User: The target is a DNA ligase D 3'-phosphoesterase domain-containing protein from an Acidobacteriota bacterium.

Target sequence: MVSRFKVHRHRTGRPHFDLRVIEGDRLRNWSLLRQPPVRSGERRLAVERESLAAADLDRRSFHEEAFGDGDVTTWDEGEVSVTLIGANKLVLDFQGTRLNGRYEIRRLRWYPGNRWLLLKA

Starting nanobody, numbered sequentially: QVQLVESGGSLVQPGGSLRLSCAASGRTSSIYPIGWFRQAPGKEREFVAAIFWKSGRTNYADSAKGRFTLSRDNTKNTVYLQMNSLKPDDTAVYYCAALVLDDSSDGGNIQIYWGQGTQVTVSS

Predicted complex (target, then binder):
């Protein structure tokens, strides 16, 4: 299913990135303390935050509320093809400027809560 | 580079106890959590328990809570999984796994290392 995504970079407070992906009627939101993978084989820890309505794609993430306001910029955006593989894995084929090509995001069951591993294939 | 060697897998009777060991070697200062997964025949590999290296905090799957206890020996870079009140459903190959934070200049990366596994069989 072809959808939309945005990545916001937050430079102050606790620097981080928010990856937002429309999946059906909801906007999935993951926070990363490190830059998203841009090279094949790179892996990043991601923390899933509360999902929002798909119409809120431009809304700031809950992660910013926990770390306070700061400079927020769009780091990447574009189309993304989303394939669900059960409840714990998505295949994401990004068509952005920095994020392009095949990615996977998988739930890390090692952790309590909503920890995921984002991998560029 | 981290190497993990499991030991202690055995045949035990239902209700019995068994202690698994996982010895970590190599660049162990970079390990963040280390823990155990298991895979029964015909099933997917499932999470059992993990211990966070610095804090000592633990996380257990529901199937393990109350019966299994993780601990570590800081002097030997070894984690232990004490399994009590074993049931036939606990029969599986048990794998040690470690998540290692890569601190490269490009914003870091995460590596996952697996041991070769140790067989636990619970049957009468």
């Amino acid at each position: 299913m072809v959808s939309r995504f945005k990545v916001h970079r937050h430079r102050t407070g606790r620097p981080h990135f928010d990856l937002r992906v429309i999946e059906g009627d909801r906007l999935r939101n993951w926070s990363l303390l490190r830059q998203p993978p841009v090279r094949s084989g790179e892996r990043r820890l991601a923390v899933e935050r509360e999902s929002l309505a798909a119409a809120d794609l431009d809304r700031r993430s809950f992660h910013e509320e926990a770390f306070g306001d700061g400079d927020v910029t769009t780091w990447d955006e574009g189309e993304v093809s989303v394939t669900l593989i059960g409840a714990n894995k998505l295949v994401l084929d990004f068509q952005g400027t920095r994020l392009n090509g095949r990615y996977e995001i998988r739930r890390l069951r090692w952790y309590p809560g909503n920890r995921w591993l984002l991998l560029k294939a | 580079q981290v190497q993990l060697v499991e030991s202690g897998g055995s045949l035990v009777q239902p209700g019995g106890s068994l202690r698994l060991s996982c010895a970590a070697s190599g660049r162990t200062s970079s390990i963040y959590p280390i823990g155990w997964f298991r895979q029964a025949p015909g099933k997917e590999r499932e999470f059992v328990a993990a211990i966070f290296w610095k804090s000592g905090r633990t996380n257990y799957a529901d199937s393990a809570k109350g019966r299994f206890t993780l601990s570590r020996d800081n002097t030997k870079n070894t984690v232990y999984l004490q399994m009590n009140s074993l049931k036939p459903d606990d029969t599986a190959v048990y794998y040690c796994a470690a998540l290692v934070l890569d601190d490269s200049s490009d914003g870091g990366n995460i590596q996952i290392y697996w041991g070769q596994g140790t067989q636990v069989t619970v049957s009468s």

Advisor: All structures and binding changes here are computed predictions, unconfirmed by measurement.

User: In the binder, Tyr32 in CDR1 rests against target Tyr111, while Ala98 in CDR3 makes no lasting contact. What is Tyr32→Ala + Ala98→Ile likely to do to binding?

Advisor: Likely diminish it. No reliable binding arrangement emerges. Losing the aromatic contact or crowding the base of CDR3 could be responsible. The starting design remains the parent.

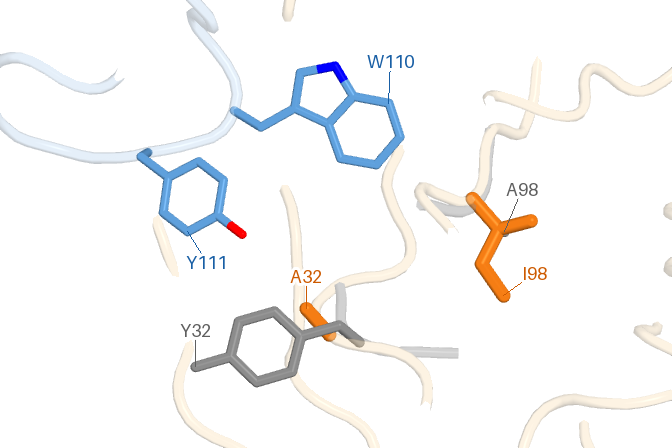
Tyr32→Ala + Ala98→Ile overlaid on the parent's pose near target Trp110 and Tyr111, with old side chains gray, new ones orange and target residues blue. Here and below, any dashes link polar atoms that lie close in one sampled model; only those that persist from model to model count as bonds in the text.

User: Binder Ile112 in CDR3 touches target Trp110. Does Ile112→Tyr leave predicted binding intact?

Advisor: No, it impairs it, and the variant's placement is uncertain. The space beside that tryptophan may suit a compact aliphatic group better than a long, polar-tipped ring.

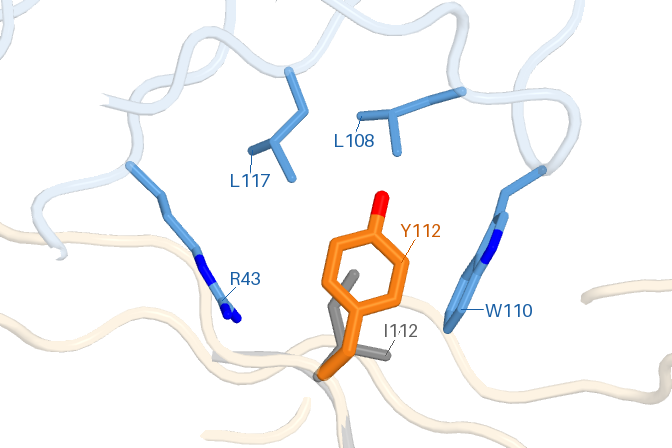
Ile112→Tyr overlaid on the parent's pose near target Arg43, Leu108, Trp110 and Leu117.

User: In CDR3, Asp106 has no stable contact. Ile110 shares a backbone hydrogen bond with target Arg43 and touches target Leu45 and Leu117. Is Asp106→Gly + Ile110→Glu predicted to bind more strongly or weakly?

Advisor: More weakly, with no dependable docking. A charge probably sits poorly against two leucines, though glycine could also loosen the loop.

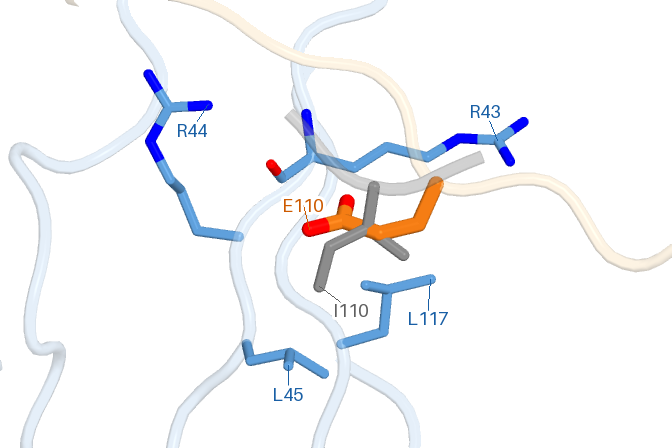
Ile110→Glu near target Arg43, Arg44, Leu45 and Leu117.

User: Next to binder Ile110, Asn109 touches target Glu42 and hydrogen-bonds to target Arg43's backbone. Does Asn109→Glu + Ile110→Glu leave predicted binding unchanged?

Advisor: No, it goes down, again without a settled arrangement. Besides putting a charge by the leucines, this variant may bring binder Glu109 close enough to target Glu42 for repulsion.

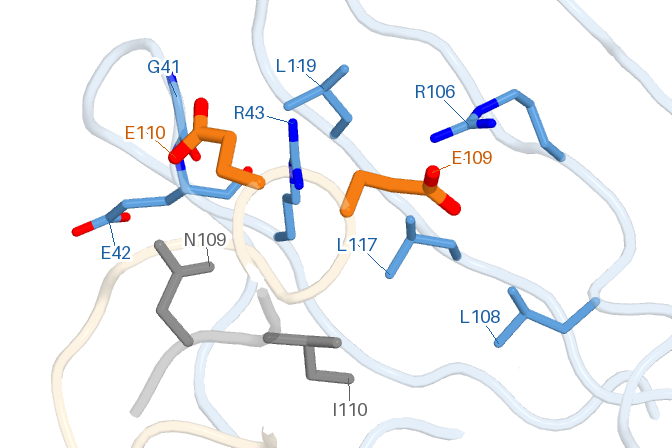
Asn109→Glu + Ile110→Glu overlaid on the parent's pose near target Glu42, Arg43 and Leu117.

User: Binder Tyr32 meets target Tyr111, and Leu99 in CDR3 meets target Trp110. Classify the predicted effect of Tyr32→Lys + Leu99→Phe on binding as increased, decreased or unchanged.

Advisor: Decreased. The complex is too uncertain to show contacts. Lysine gives up ring packing and phenylalanine may crowd the tryptophan, but their effects cannot be separated.

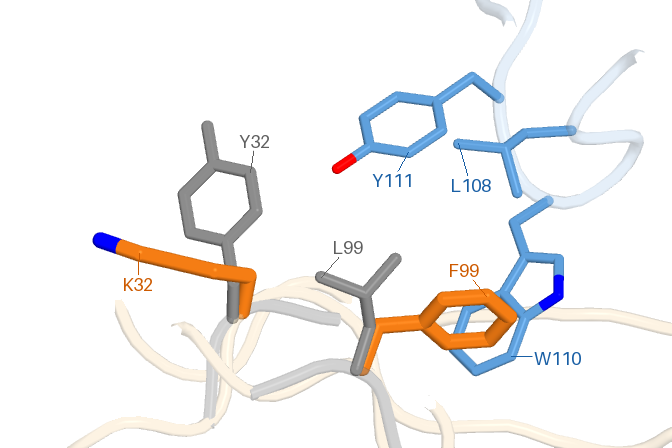
Tyr32→Lys + Leu99→Phe overlaid on the parent's pose near target Leu108, Trp110 and Tyr111.

User: Binder Ala98 has no lasting target contact. What is Ala98→His alone likely to do to binding?

Advisor: Likely diminish it, with no clear docking position. Since the isoleucine variant also fares worse, a small residue may be needed here to preserve CDR3's shape.

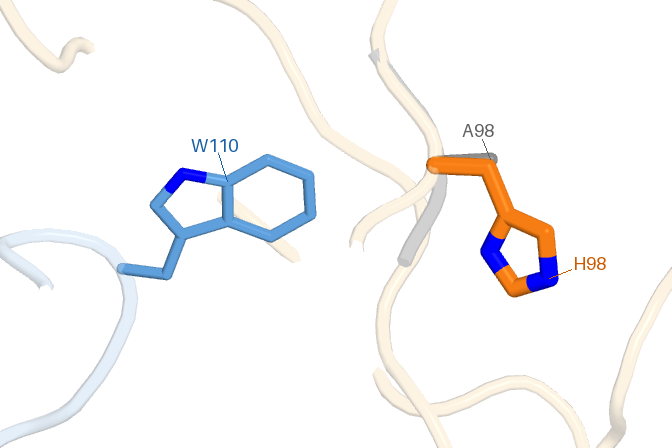
Ala98→His overlaid on the parent's pose near target Trp110.

User: Pro33 in CDR1 lies against target Trp110. Does Pro33→Ile leave predicted binding intact?

Advisor: Yes, and it improves it, so this becomes the parent. Ile33 keeps the tryptophan contact. Binder Tyr32 leaves target Tyr111 to touch Leu45 and hydrogen-bond to Arg115, while binder Phe37 gains target Arg109. Isoleucine plausibly fits the indole better and lets CDR1 resettle.

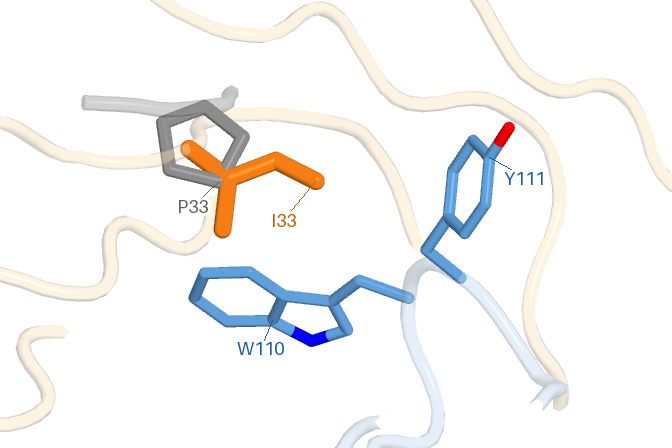
Pro33→Ile near target Trp110 and Tyr111.

User: In CDR3, Gly107's backbone hydrogen-bonds to target Arg34, and Gln111 only grazes target Arg43. Is Gly107→Glu + Gln111→Leu predicted to bind more strongly or weakly?

Advisor: More strongly, and both replacements carry forward. Glu107 keeps the backbone bond, touches target Gln35 and forms a salt bridge with target Arg39. Leu111 stays marginal, and binder Ile110 loses target Leu45. The charge pairing is a plausible explanation, though neither replacement is tested alone.

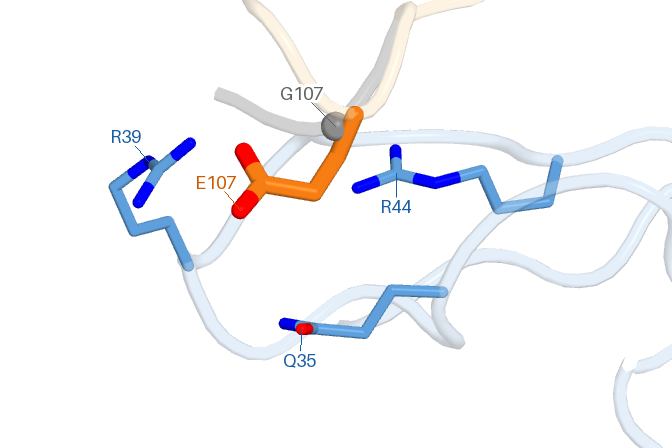
Gly107→Glu near target Gln35, Arg39 and Arg44.

User: Phe52 in CDR2 rests on target Tyr111, while Ser104 in CDR3 has no stable contact. Does Phe52→Gln + Ser104→Asp leave predicted binding unchanged?

Advisor: No, it goes down. Gln52 still touches target Tyr111 and adds a hydrogen bond to it, and Asp104 finds no partner. Binder Ala97 loses its backbone bond to target Trp110. The new polar contact may not repay the missing ring.

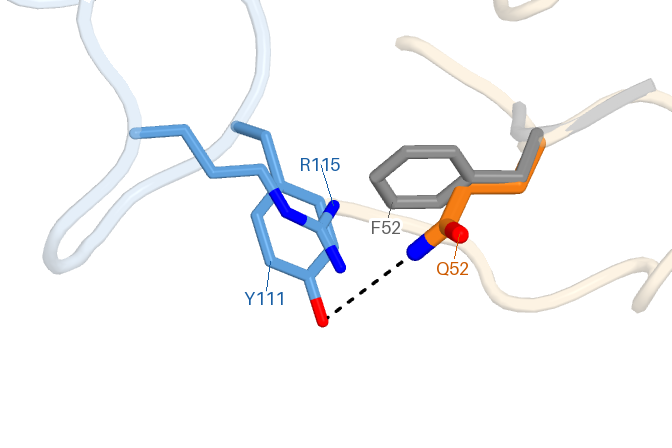
Phe52→Gln near target Tyr111 and Arg115.

User: Take the same contact between binder Phe52 and target Tyr111. Is predicted binding increased, decreased or unchanged with Phe52→Tyr?

Advisor: Decreased. Tyr52 keeps the contact and hydrogen-bonds to target Arg115, but binder Arg45 and Ala97 lose their backbone bonds to target Arg109 and Trp110, respectively. A polar group here may shift the binder off that loop.

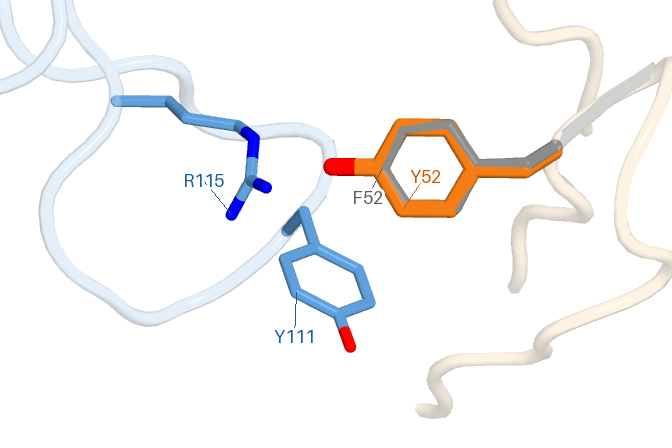
Phe52→Tyr near target Tyr111 and Arg115.

User: Thr58 in CDR2 has no lasting contact. Binder Ile110 now lies against target Arg43 and Arg44, retaining its backbone bond. What is Thr58→Ile + Ile110→Gln likely to do to binding?

Advisor: Likely diminish it greatly, leaving no trustworthy arrangement. As with glutamate, a polar, non-β-branched residue at 110 may support the backbone pairing poorly, although Ile58 could contribute.

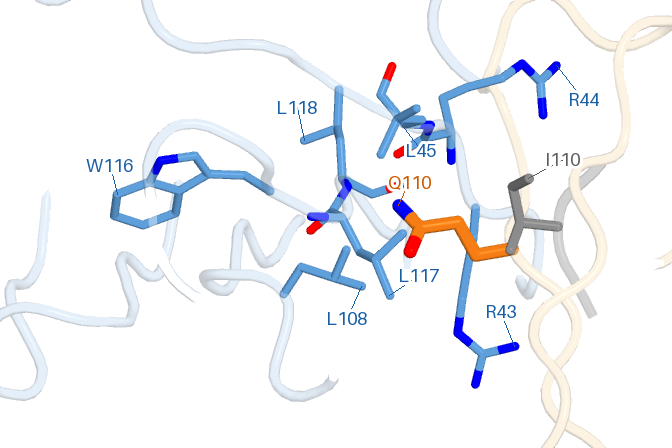
Ile110→Gln overlaid on the parent's pose near target Arg43, Arg44, Leu45 and Leu117.

User: Lys54 in CDR2 lacks a steady partner, and binder Ile110 has those same arginine contacts. Does Lys54→Arg + Ile110→Val leave predicted binding intact?

Advisor: Yes, and it improves it, making this the parent. Val110 keeps the backbone bond and both contacts, Arg54 has no steady partner either, and binder Gly108 loses a bond to target Arg44. Valine preserves β-branching, but the contacts do not explain the gain.

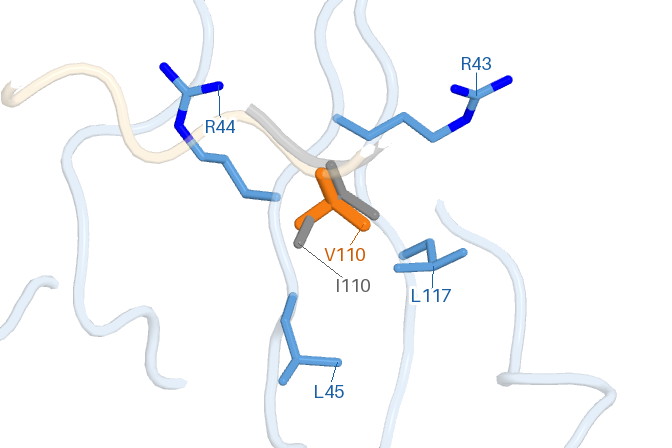
Ile110→Val near target Arg43, Arg44, Leu45 and Leu117.

User: Binder Phe52 now touches target Tyr111 and Arg115, and binder Val110 lies along target Arg43 and Arg44. Is Phe52→Gln + Val110→Ile predicted to bind more strongly or weakly?

Advisor: More weakly. Ile110 adds target Leu117, but Gln52 lacks the Arg115 contact, and binder Arg57 and Ala97 lose hydrogen bonds to target Tyr111 and Trp110, respectively. This fits a preference for phenylalanine at 52, though restoring isoleucine may also cost something.

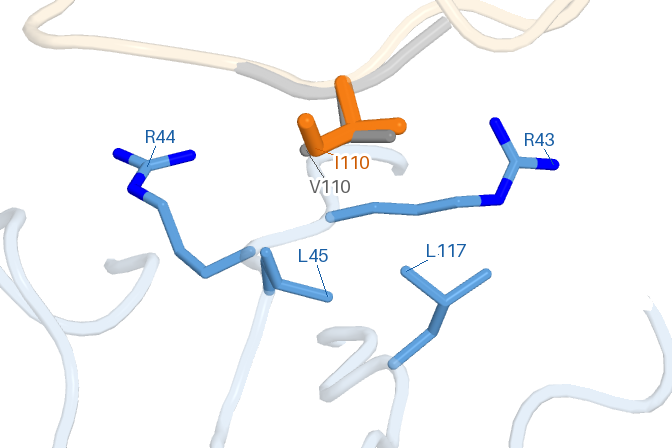
Val110→Ile near target Arg43, Arg44, Leu45 and Leu117.

User: Binder Tyr32 touches target Leu45 and hydrogen-bonds to target Arg115. Gly108 in CDR3 brushes target Arg34, Arg43 and Arg44. Does Tyr32→Arg + Gly108→Tyr leave predicted binding unchanged?

Advisor: No, it drops sharply. Arg32 holds no contact, Tyr108 rests on target Arg34, and binder Phe37 and Arg45 let go of target Arg109. Arg32 may be repelled by target Arg115, and losing glycine may strain CDR3.

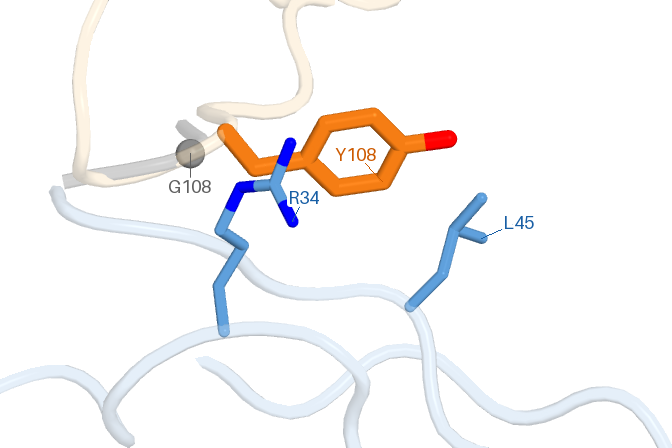
Gly108→Tyr near target Arg34 and Leu45.

User: Binder Ile33 and Ala97, at the base of CDR3, both touch target Trp110, and Ala97's backbone hydrogen-bonds to it. Classify the predicted effect of Ile33→Phe + Ala97→Met on binding.

Advisor: Greatly decreased. Both still touch the tryptophan, and Phe33 reaches target Tyr111, but Met97 lacks the backbone bond. Binder Tyr32 trades its bond to target Arg115 for one to Tyr111. Two larger side chains probably overfill the tryptophan's pocket.

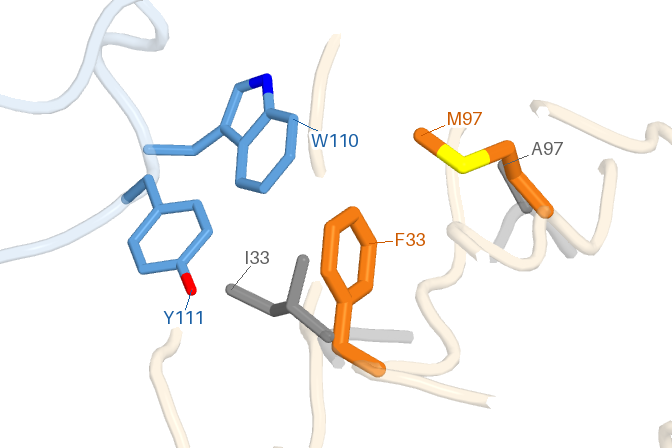
Ile33→Phe + Ala97→Met near target Trp110 and Tyr111.

User: Which design is best overall?

Advisor: The one carrying Pro33→Ile + Lys54→Arg + Gly107→Glu + Ile110→Val + Gln111→Leu. It is predicted to bind far better than the start, with moderate confidence in its interface.

Final sequence: QVQLVESGGSLVQPGGSLRLSCAASGRTSSIYIIGWFRQAPGKEREFVAAIFWRSGRTNYADSAKGRFTLSRDNTKNTVYLQMNSLKPDDTAVYYCAALVLDDSSDEGNVLIYWGQGTQVTVSS

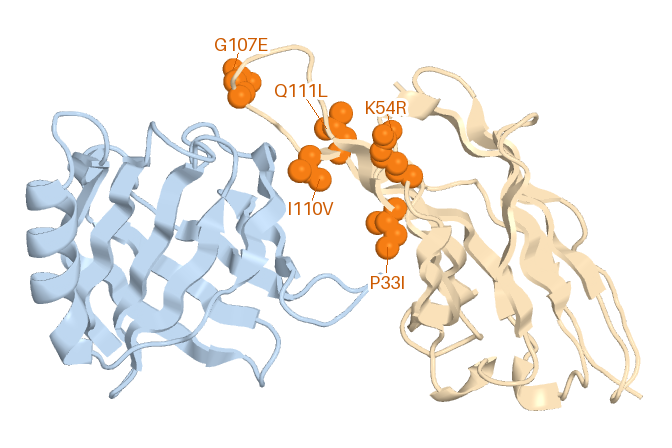
The whole final complex, with the target pale blue, the binder pale orange and side chains differing from the start as orange spheres.

User: What does this target want from a binder?

Advisor: The predictions favor a snug hydrophobic pocket for target Trp110, built from binder Ile33, Phe37, Phe47, Ala50, Ala97, Leu99 and Ile112. Beside it, they favor binder Phe52 against target Tyr111, with Arg57 and Asn59 supplying hydrogen bonds, and binder Tyr32 reaching target Leu45 and Arg115.

In CDR3, they favor Asn109 and a β-branched hydrophobic residue at 110 along the target strand around Arg43, plus an acidic residue at 107 facing target Arg39.

They disfavor extra bulk at 97, 98 or 112, polar replacements at 52 or 110, and giving up Tyr32, although several of these lessons rest on paired replacements.